Client: How does a minibinder grip a site where greasy side chains lie beside exposed backbone and charged residues? Covering the nonpolar parts sheds water, but any polar group buried along the way needs a new partner. My target is a cystatin domain-containing protein from Leuciscidae.

The target sequence is MTTEKQMPGGWSTEKPVTDEVENMCIKVANQAGVHFDVFIPKTYRHQTVAGRNFLVKVKVAEDDKYLHAMIFQAPSEGGKLTVKGVQYPKSNKDPLVPF

My starting binder, 94 residues long, is GRYRYRFRVRARLADGRTIEDEKLVDELAASEFPASGGPAILFPALADDLPLRADPDSPAAREFRDFVERARARARAGSPAAQFTFFVDEERVQ

A model of the two together, with the target as the first chain:
Amino acid sequence: MTTEKQMPGGWSTEKPVTDEVENMCIKVANQAGVHFDVFIPKTYRHQTVAGRNFLVKVKVAEDDKYLHAMIFQAPSEGGKLTVKGVQYPKSNKDPLVPF
Amino acid sequence: GRYRYRFRVRARLADGRTIEDEKLVDELAASEFPASGGPAILFPALADDLPLRADPDSPAAREFRDFVERARARARAGSPAAQFTFFVDEERVQ
């Protein structure tokens, strides 16, 4: 079986961001009105609920500084995005763990 | 509908201790606190390292910024190199 089947807790394995996930991150940052010199989504895990939860690792500096963001996409309302939480600072090797 | 927002923080200190706090912000119209959880939530933990510009006129954003600043002050008093987890939960007022 592939690593795409649901793990305990219903979260996927960690995978590189797709264009869709990258665009979600950019949209959230734009909605937030914040400016980053470095903003590079790298990997994510997702969970299917009523809607979708995304846990995304984002590089936010030239050195080893990342954040992990929990983003919820609503099942309707045009797929409205809500940031549920953020962990910072993180390093590249920190595991992407739901929080 | 009307909503109550719960801000939560967990800071893990370098010595292994955990500091937790929360604050309830009373009933806000959804239009006053953007569906994305607002600019003040995503990135306050980055303020020490990066300039952050957020809309300061939202009451909820001001409350959250104050909450984050207090959490950072507590963590610095306890230990350097704190790692922060910030949460925002919505609760419908019944």

Consultant: The starting model brings two elements to that problem. The binder's first helix lies against target residues including Ala32, Val34, Phe36, Val83 and Val86, while its fourth strand pairs with the target's backbone at Lys84, Val86 and Tyr88. All structures here are computed, as is every verdict on whether binding rises, falls or holds. Each mutant is compared with the parent sequence, meaning the best design up to that point.

Client: What does R53M do in the binder's third strand?

Consultant: It ranks about level with the parent. Arginine only grazes the target from Ala32 to His35, and methionine just brushes Gly33 and Val34. The positive charge seems to contribute little in this pose, and Arg53 stays.

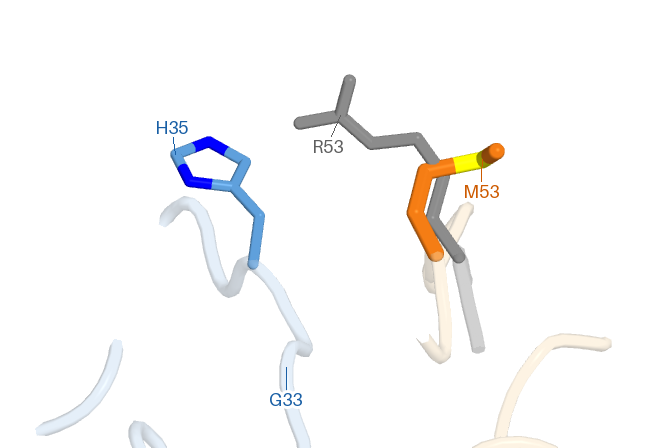
R53M beside target Gly33 and His35, with the old side chain in gray, the new one in orange and target residues in blue. These views use one predicted model apiece and draw its polar contacts as dashes; the text follows the consensus of the predictions, so the two can differ.

Client: And L52Q, next door?

Consultant: The prediction hardly moves. Leucine makes only glancing contact with target Val34, and the polar glutamine has no stable partner, so there is probably little packing to lose. The parent is unchanged.

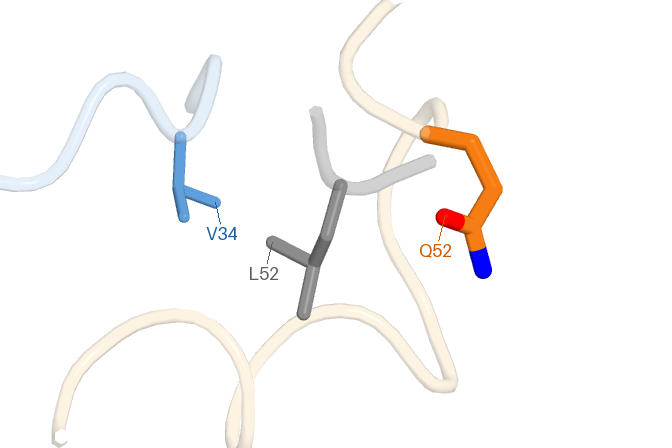
L52Q with target Val34.

Client: What about T85I in the fourth strand?

Consultant: That mutant ranks far worse. The binder's Thr85 hydrogen-bonds to target Gln87 and rests against both it and Phe99. With isoleucine, no reliable bound arrangement emerges. Both side chains branch at the beta carbon, but isoleucine is larger and lacks the hydroxyl, so the lost bond, crowding or both may be responsible.

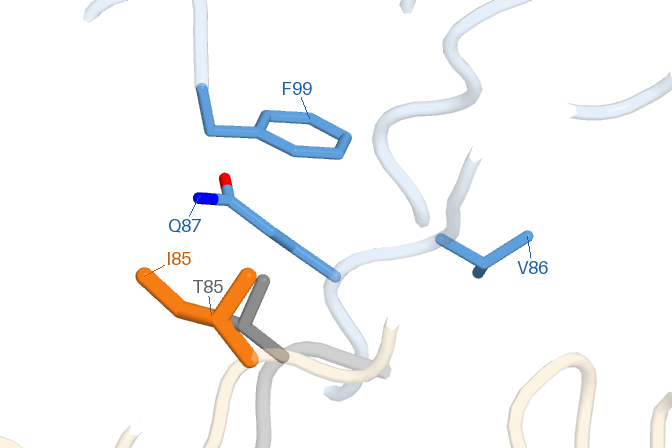
T85I with target Val86, Gln87 and Phe99.

Client: How does A35V fare in the loop before the first helix?

Consultant: It comes out about even. Alanine skims target Lys80 and Thr82, whereas valine makes no lasting contact. A backbone hydrogen bond appears between binder Asp55 and target Gly33, without any net benefit, and the substitution is set aside.

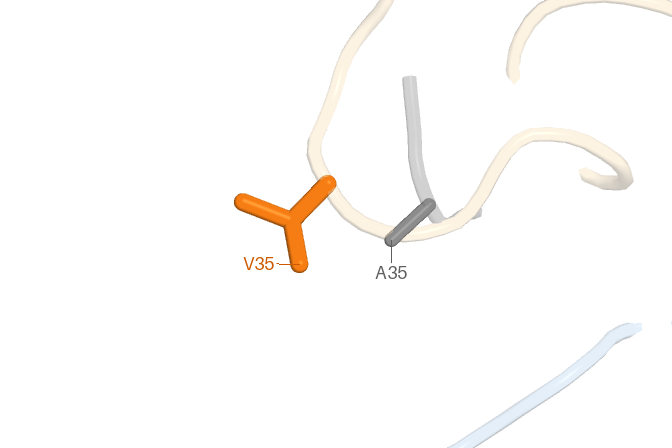
A35V, with the old binder overlaid on the new pose and no target residue near enough to draw.

Client: Suppose the side chain at binder position 53 goes altogether, with R53G?

Consultant: Again the ranking is essentially unchanged. Of arginine's light contacts, glycine retains only a touch on target His35. Together with the methionine result, this suggests that the parent depends little on this side chain.

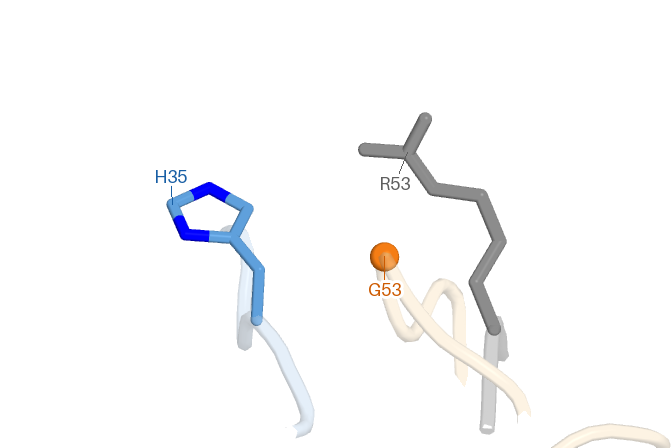
R53G near target His35, with the old binder overlaid on the new pose.

Client: What happens with a bulky loop residue, S36W?

Consultant: It neither gains nor loses appreciably. The binder's serine lies at the fringe of target Gln31, Leu81 and Thr82, and tryptophan settles against nothing on the target. A large ring offers little unless it finds a surface to cover.

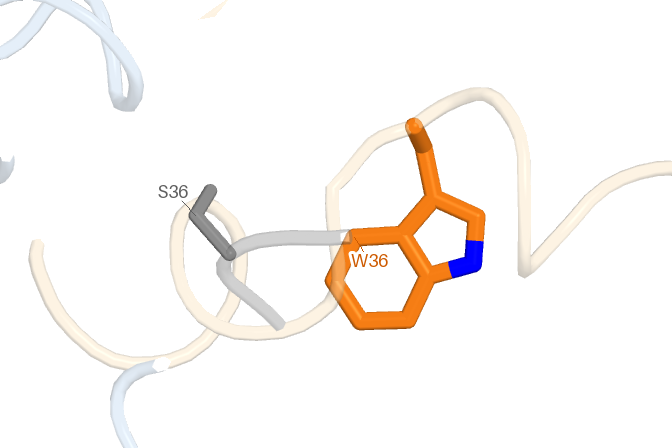
S36W, with the old binder overlaid on the new pose and no target residue within drawing range.

Client: And A45Q, within the first helix?

Consultant: The mutant ranks alongside the parent. Neither alanine nor glutamine holds a consistent contact with the target, and both suit a helix, which plausibly explains the indifference.

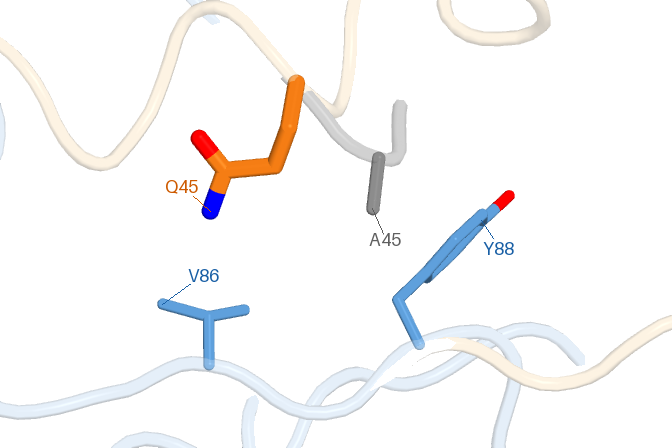
A45Q with target Val86 and Tyr88.

Client: What of L50P, in the loop after that helix?

Consultant: No real change is predicted. Leucine sits against target Phe36, while proline only grazes His35 and Asp37. Giving up a hydrophobic contact might be expected to cost something, and the contacts don't explain why it doesn't. The starting sequence remains the parent.

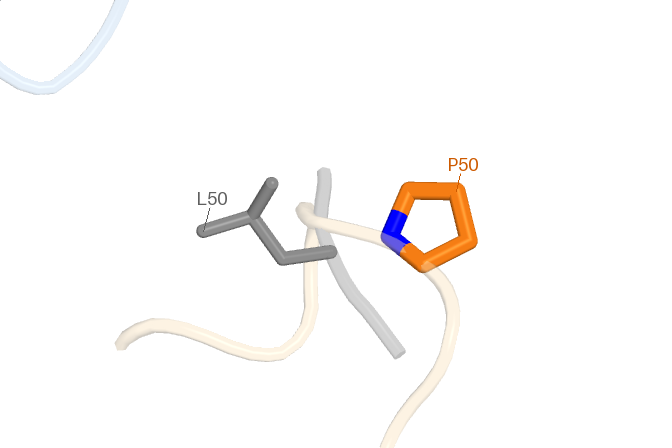
L50P, with the old binder overlaid on the new pose and no target residue close enough to show.

Client: Does swapping isomers in the helix, L42I, matter?

Consultant: Yes, it is predicted to stabilize the complex, and it becomes the parent sequence. Leucine contacts target Val83 and Val86; isoleucine lies against Gly85 and Val86. Branching closer to the backbone may fit better over glycine, which has no side chain to fill that space. The bond from binder Asp55 to target Gly33 also appears, though it brought no advantage with A35V.

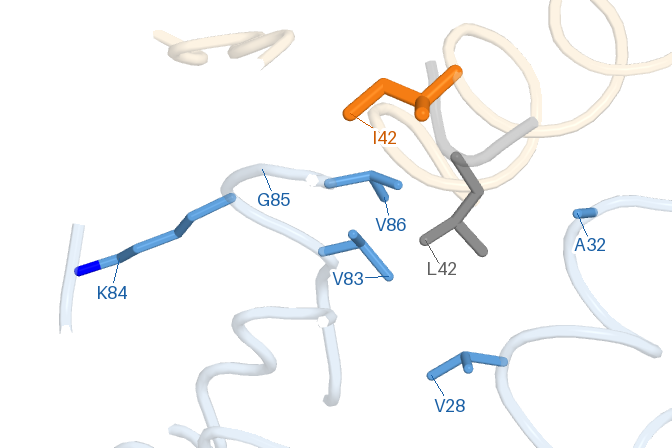
L42I among target Val28, Ala32, Val83, Lys84, Gly85 and Val86.

Client: Next, F84L in the fourth strand?

Consultant: It ranks lower. Either residue makes the backbone hydrogen bond to target Tyr88, but with leucine, binder Phe43 loses target Ala29 and binder Leu46 loses Tyr88. I infer that the aromatic ring helps seat the helix, so Phe84 stays.

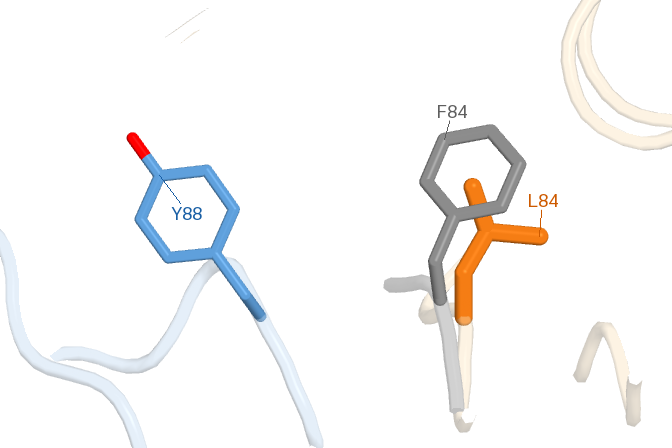
F84L beside target Tyr88.

Client: What does G38N do at the start of the helix?

Consultant: This one comes out ahead in the prediction. Glycine scarcely reaches target Thr82 and Val83. Asparagine nestles against both and hydrogen-bonds to the backbone of Val83, so its short amide seems well suited to an exposed peptide group. The parent now carries G38N/L42I.

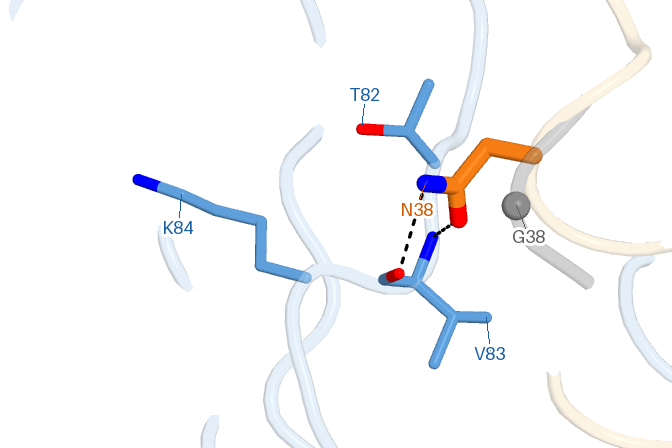
G38N with target Thr82, Val83 and Lys84.

Client: And V88T, further along the fourth strand?

Consultant: The substitution is expected to reduce affinity. The backbone bond to target Lys84 survives, while binder Arg53 loses a contact it makes with target His35 in the current parent. Threonine has valine's shape with a hydroxyl in place of a methyl, so nonpolar character may matter here, though the contacts give no direct explanation.

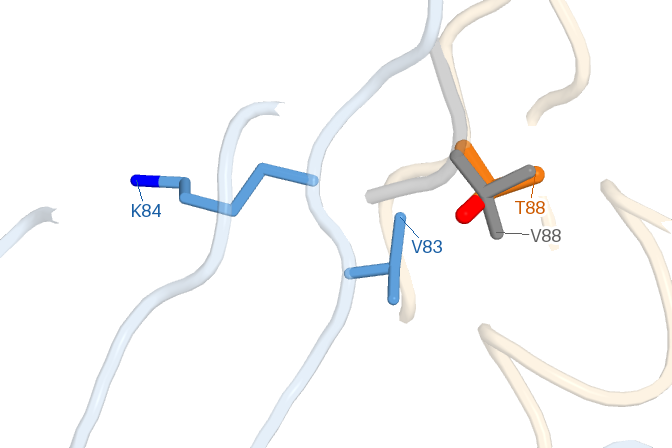
V88T with target Val83 and Lys84.

Client: How about F86A, in the middle of that strand?

Consultant: It falls far behind the parent. The binder's Phe86 pairs its backbone with target Val86 and leans on Tyr88, and the alanine mutant yields no trustworthy pose. Alanine could make the same backbone bond, so the loss likely reflects the missing ring, alanine's weaker preference for strands, or both.

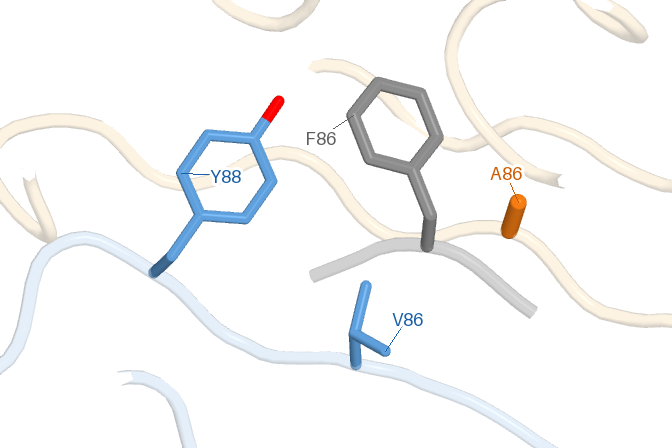
F86A with target Val86 and Tyr88, the mutant overlaid on the earlier design's pose.

Client: Back in the helix, what does I42Q give?

Consultant: A lower ranking. In this parent, isoleucine spans target Val83, Gly85 and Val86, but glutamine keeps only Val83. The helix contacts shift too: binder Pro44 trades target Val34 for Val86, and binder Ala47 meets Tyr88. A polar amide appears to suit this nonpolar patch poorly, and Ile42 is retained.

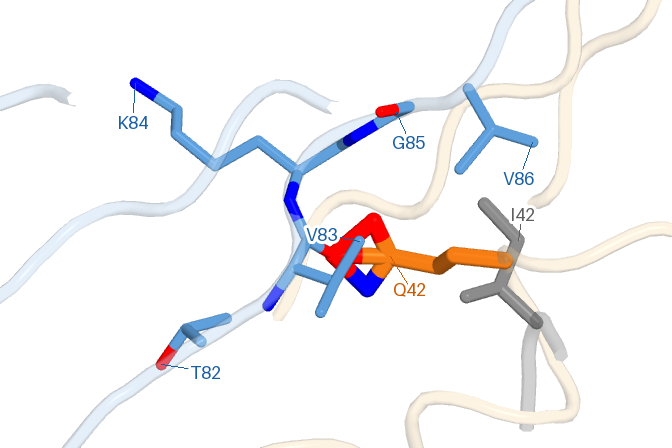
I42Q with target Thr82, Val83, Lys84, Gly85 and Val86.

Client: Alanine usually favors helices. What about P44A?

Consultant: It is predicted to destabilize the complex. Proline rests on target Val34, whereas alanine finds no steady partner. Binder Ile42 also loses target Gly85, and binder Phe43 loses Val86. Proline's ring may both supply packing and shape the helix so that its neighbors reach the target.

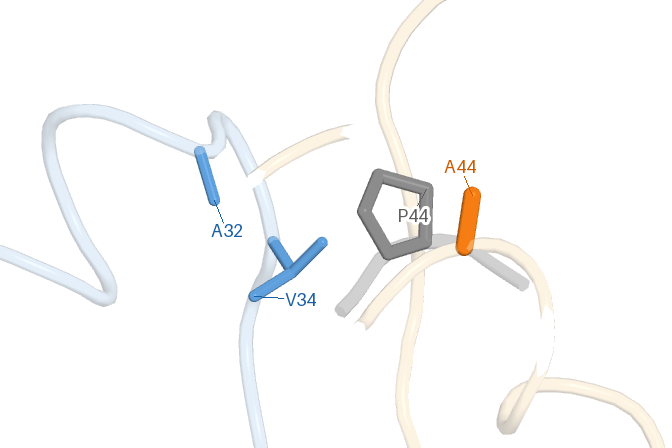
P44A with target Ala32 and Val34.

Client: And L46N, further down the helix?

Consultant: That ranks much lower. Leucine covers target Val86 and Tyr88, while the shorter, polar asparagine hardly reaches Tyr88. Binder Asn38 also loses its packing and hydrogen bond with target Val83, and binder Phe43 leaves Val34. The leucine seems to anchor the helix as a whole.

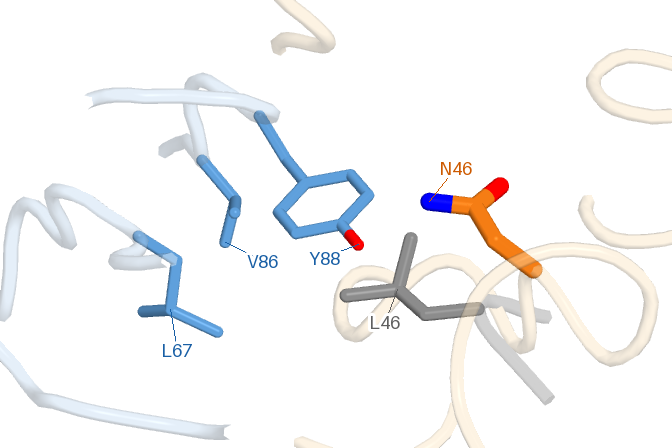
L46N with target Leu67, Val86 and Tyr88.

Client: What about a longer side chain there, L46R?

Consultant: It too comes out far behind. Arginine replaces leucine's contacts with nothing persistent. Binder Asn38 again lets go of target Val83, binder Pro39 leaves target Ala32, and binder Phe43 picks up target Phe39, suggesting a displaced helix. With both a short neutral amide and a long cation faring badly, hydrophobic packing is the likely requirement.

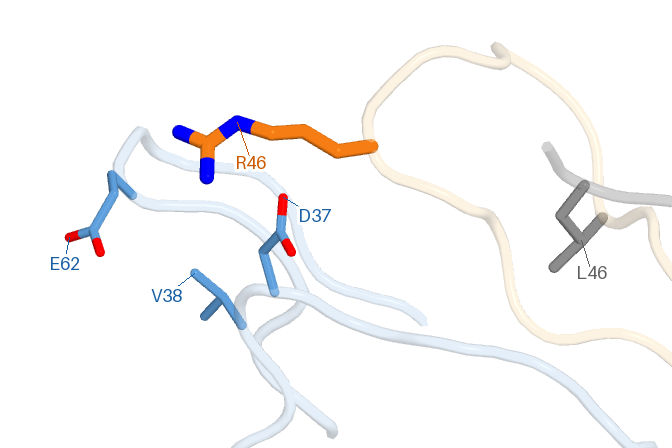
L46R with target Asp37, Val38 and Glu62, the old binder overlaid on the new pose.

Client: And S36G, in the loop before the helix?

Consultant: It ranks higher and is carried forward. In this parent, serine has no regular contact with the target, and glycine only brushes Gln31, too little to explain the gain. Glycine permits backbone angles that serine and tryptophan disfavor, which might help the loop lead into the helix.

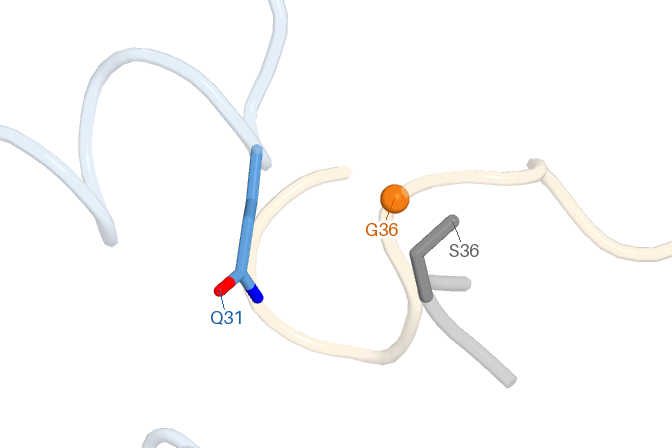
S36G near target Gln31, with the old binder overlaid on the new pose.

Client: Which design is best overall?

Consultant: The one carrying S36G/G38N/L42I. It ranks far above the start, and its interface is predicted with confidence.

Its sequence is GRYRYRFRVRARLADGRTIEDEKLVDELAASEFPAGGNPAIIFPALADDLPLRADPDSPAAREFRDFVERARARARAGSPAAQFTFFVDEERVQ

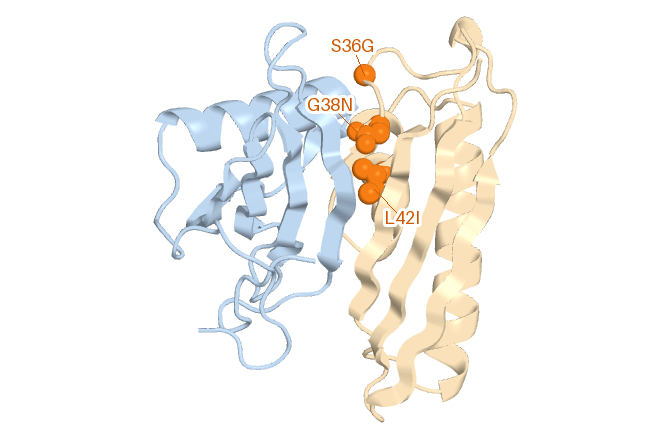
The whole final complex, with the target in pale blue, the binder in pale orange and side chains that differ from the start as orange spheres.

Client: So what does this target want from a binder?

Consultant: The predictions favor a nonpolar helix face beside a paired strand. On the binder's helix, that means Ile42 over target Val83, Gly85 and Val86, Pro44 on Val34, and Leu46 against Tyr88. Binder Pro39 and Phe43 also pack extensively around target Val28, Ala32 and Val83, though neither is varied here. Ahead of them, the models prefer a flexible Gly36 and a short amide, Asn38, that bonds to the backbone of target Val83.

On the binder's strand, they favor aromatic Phe84 and Phe86 by target Tyr88, nonpolar Val88 opposite Lys84, and Thr85 with its hydroxyl available to Gln87. Binder positions 35, 45, 50, 52 and 53 tolerate the substitutions tried in the starting design. That may not carry over, since in the final model Leu50 and Leu52 both pack against the target, and Arg53 bonds to target His35 and forms a salt bridge with Asp37.

The predictions argue against polar or charged side chains at binder positions 42 and 46, a hydroxyl at 88, and removing the rings at 44, 84 or 86. Above all, they favor keeping the binder's Leu46, Thr85 and Phe86, where the replacements tried carry the largest predicted penalties.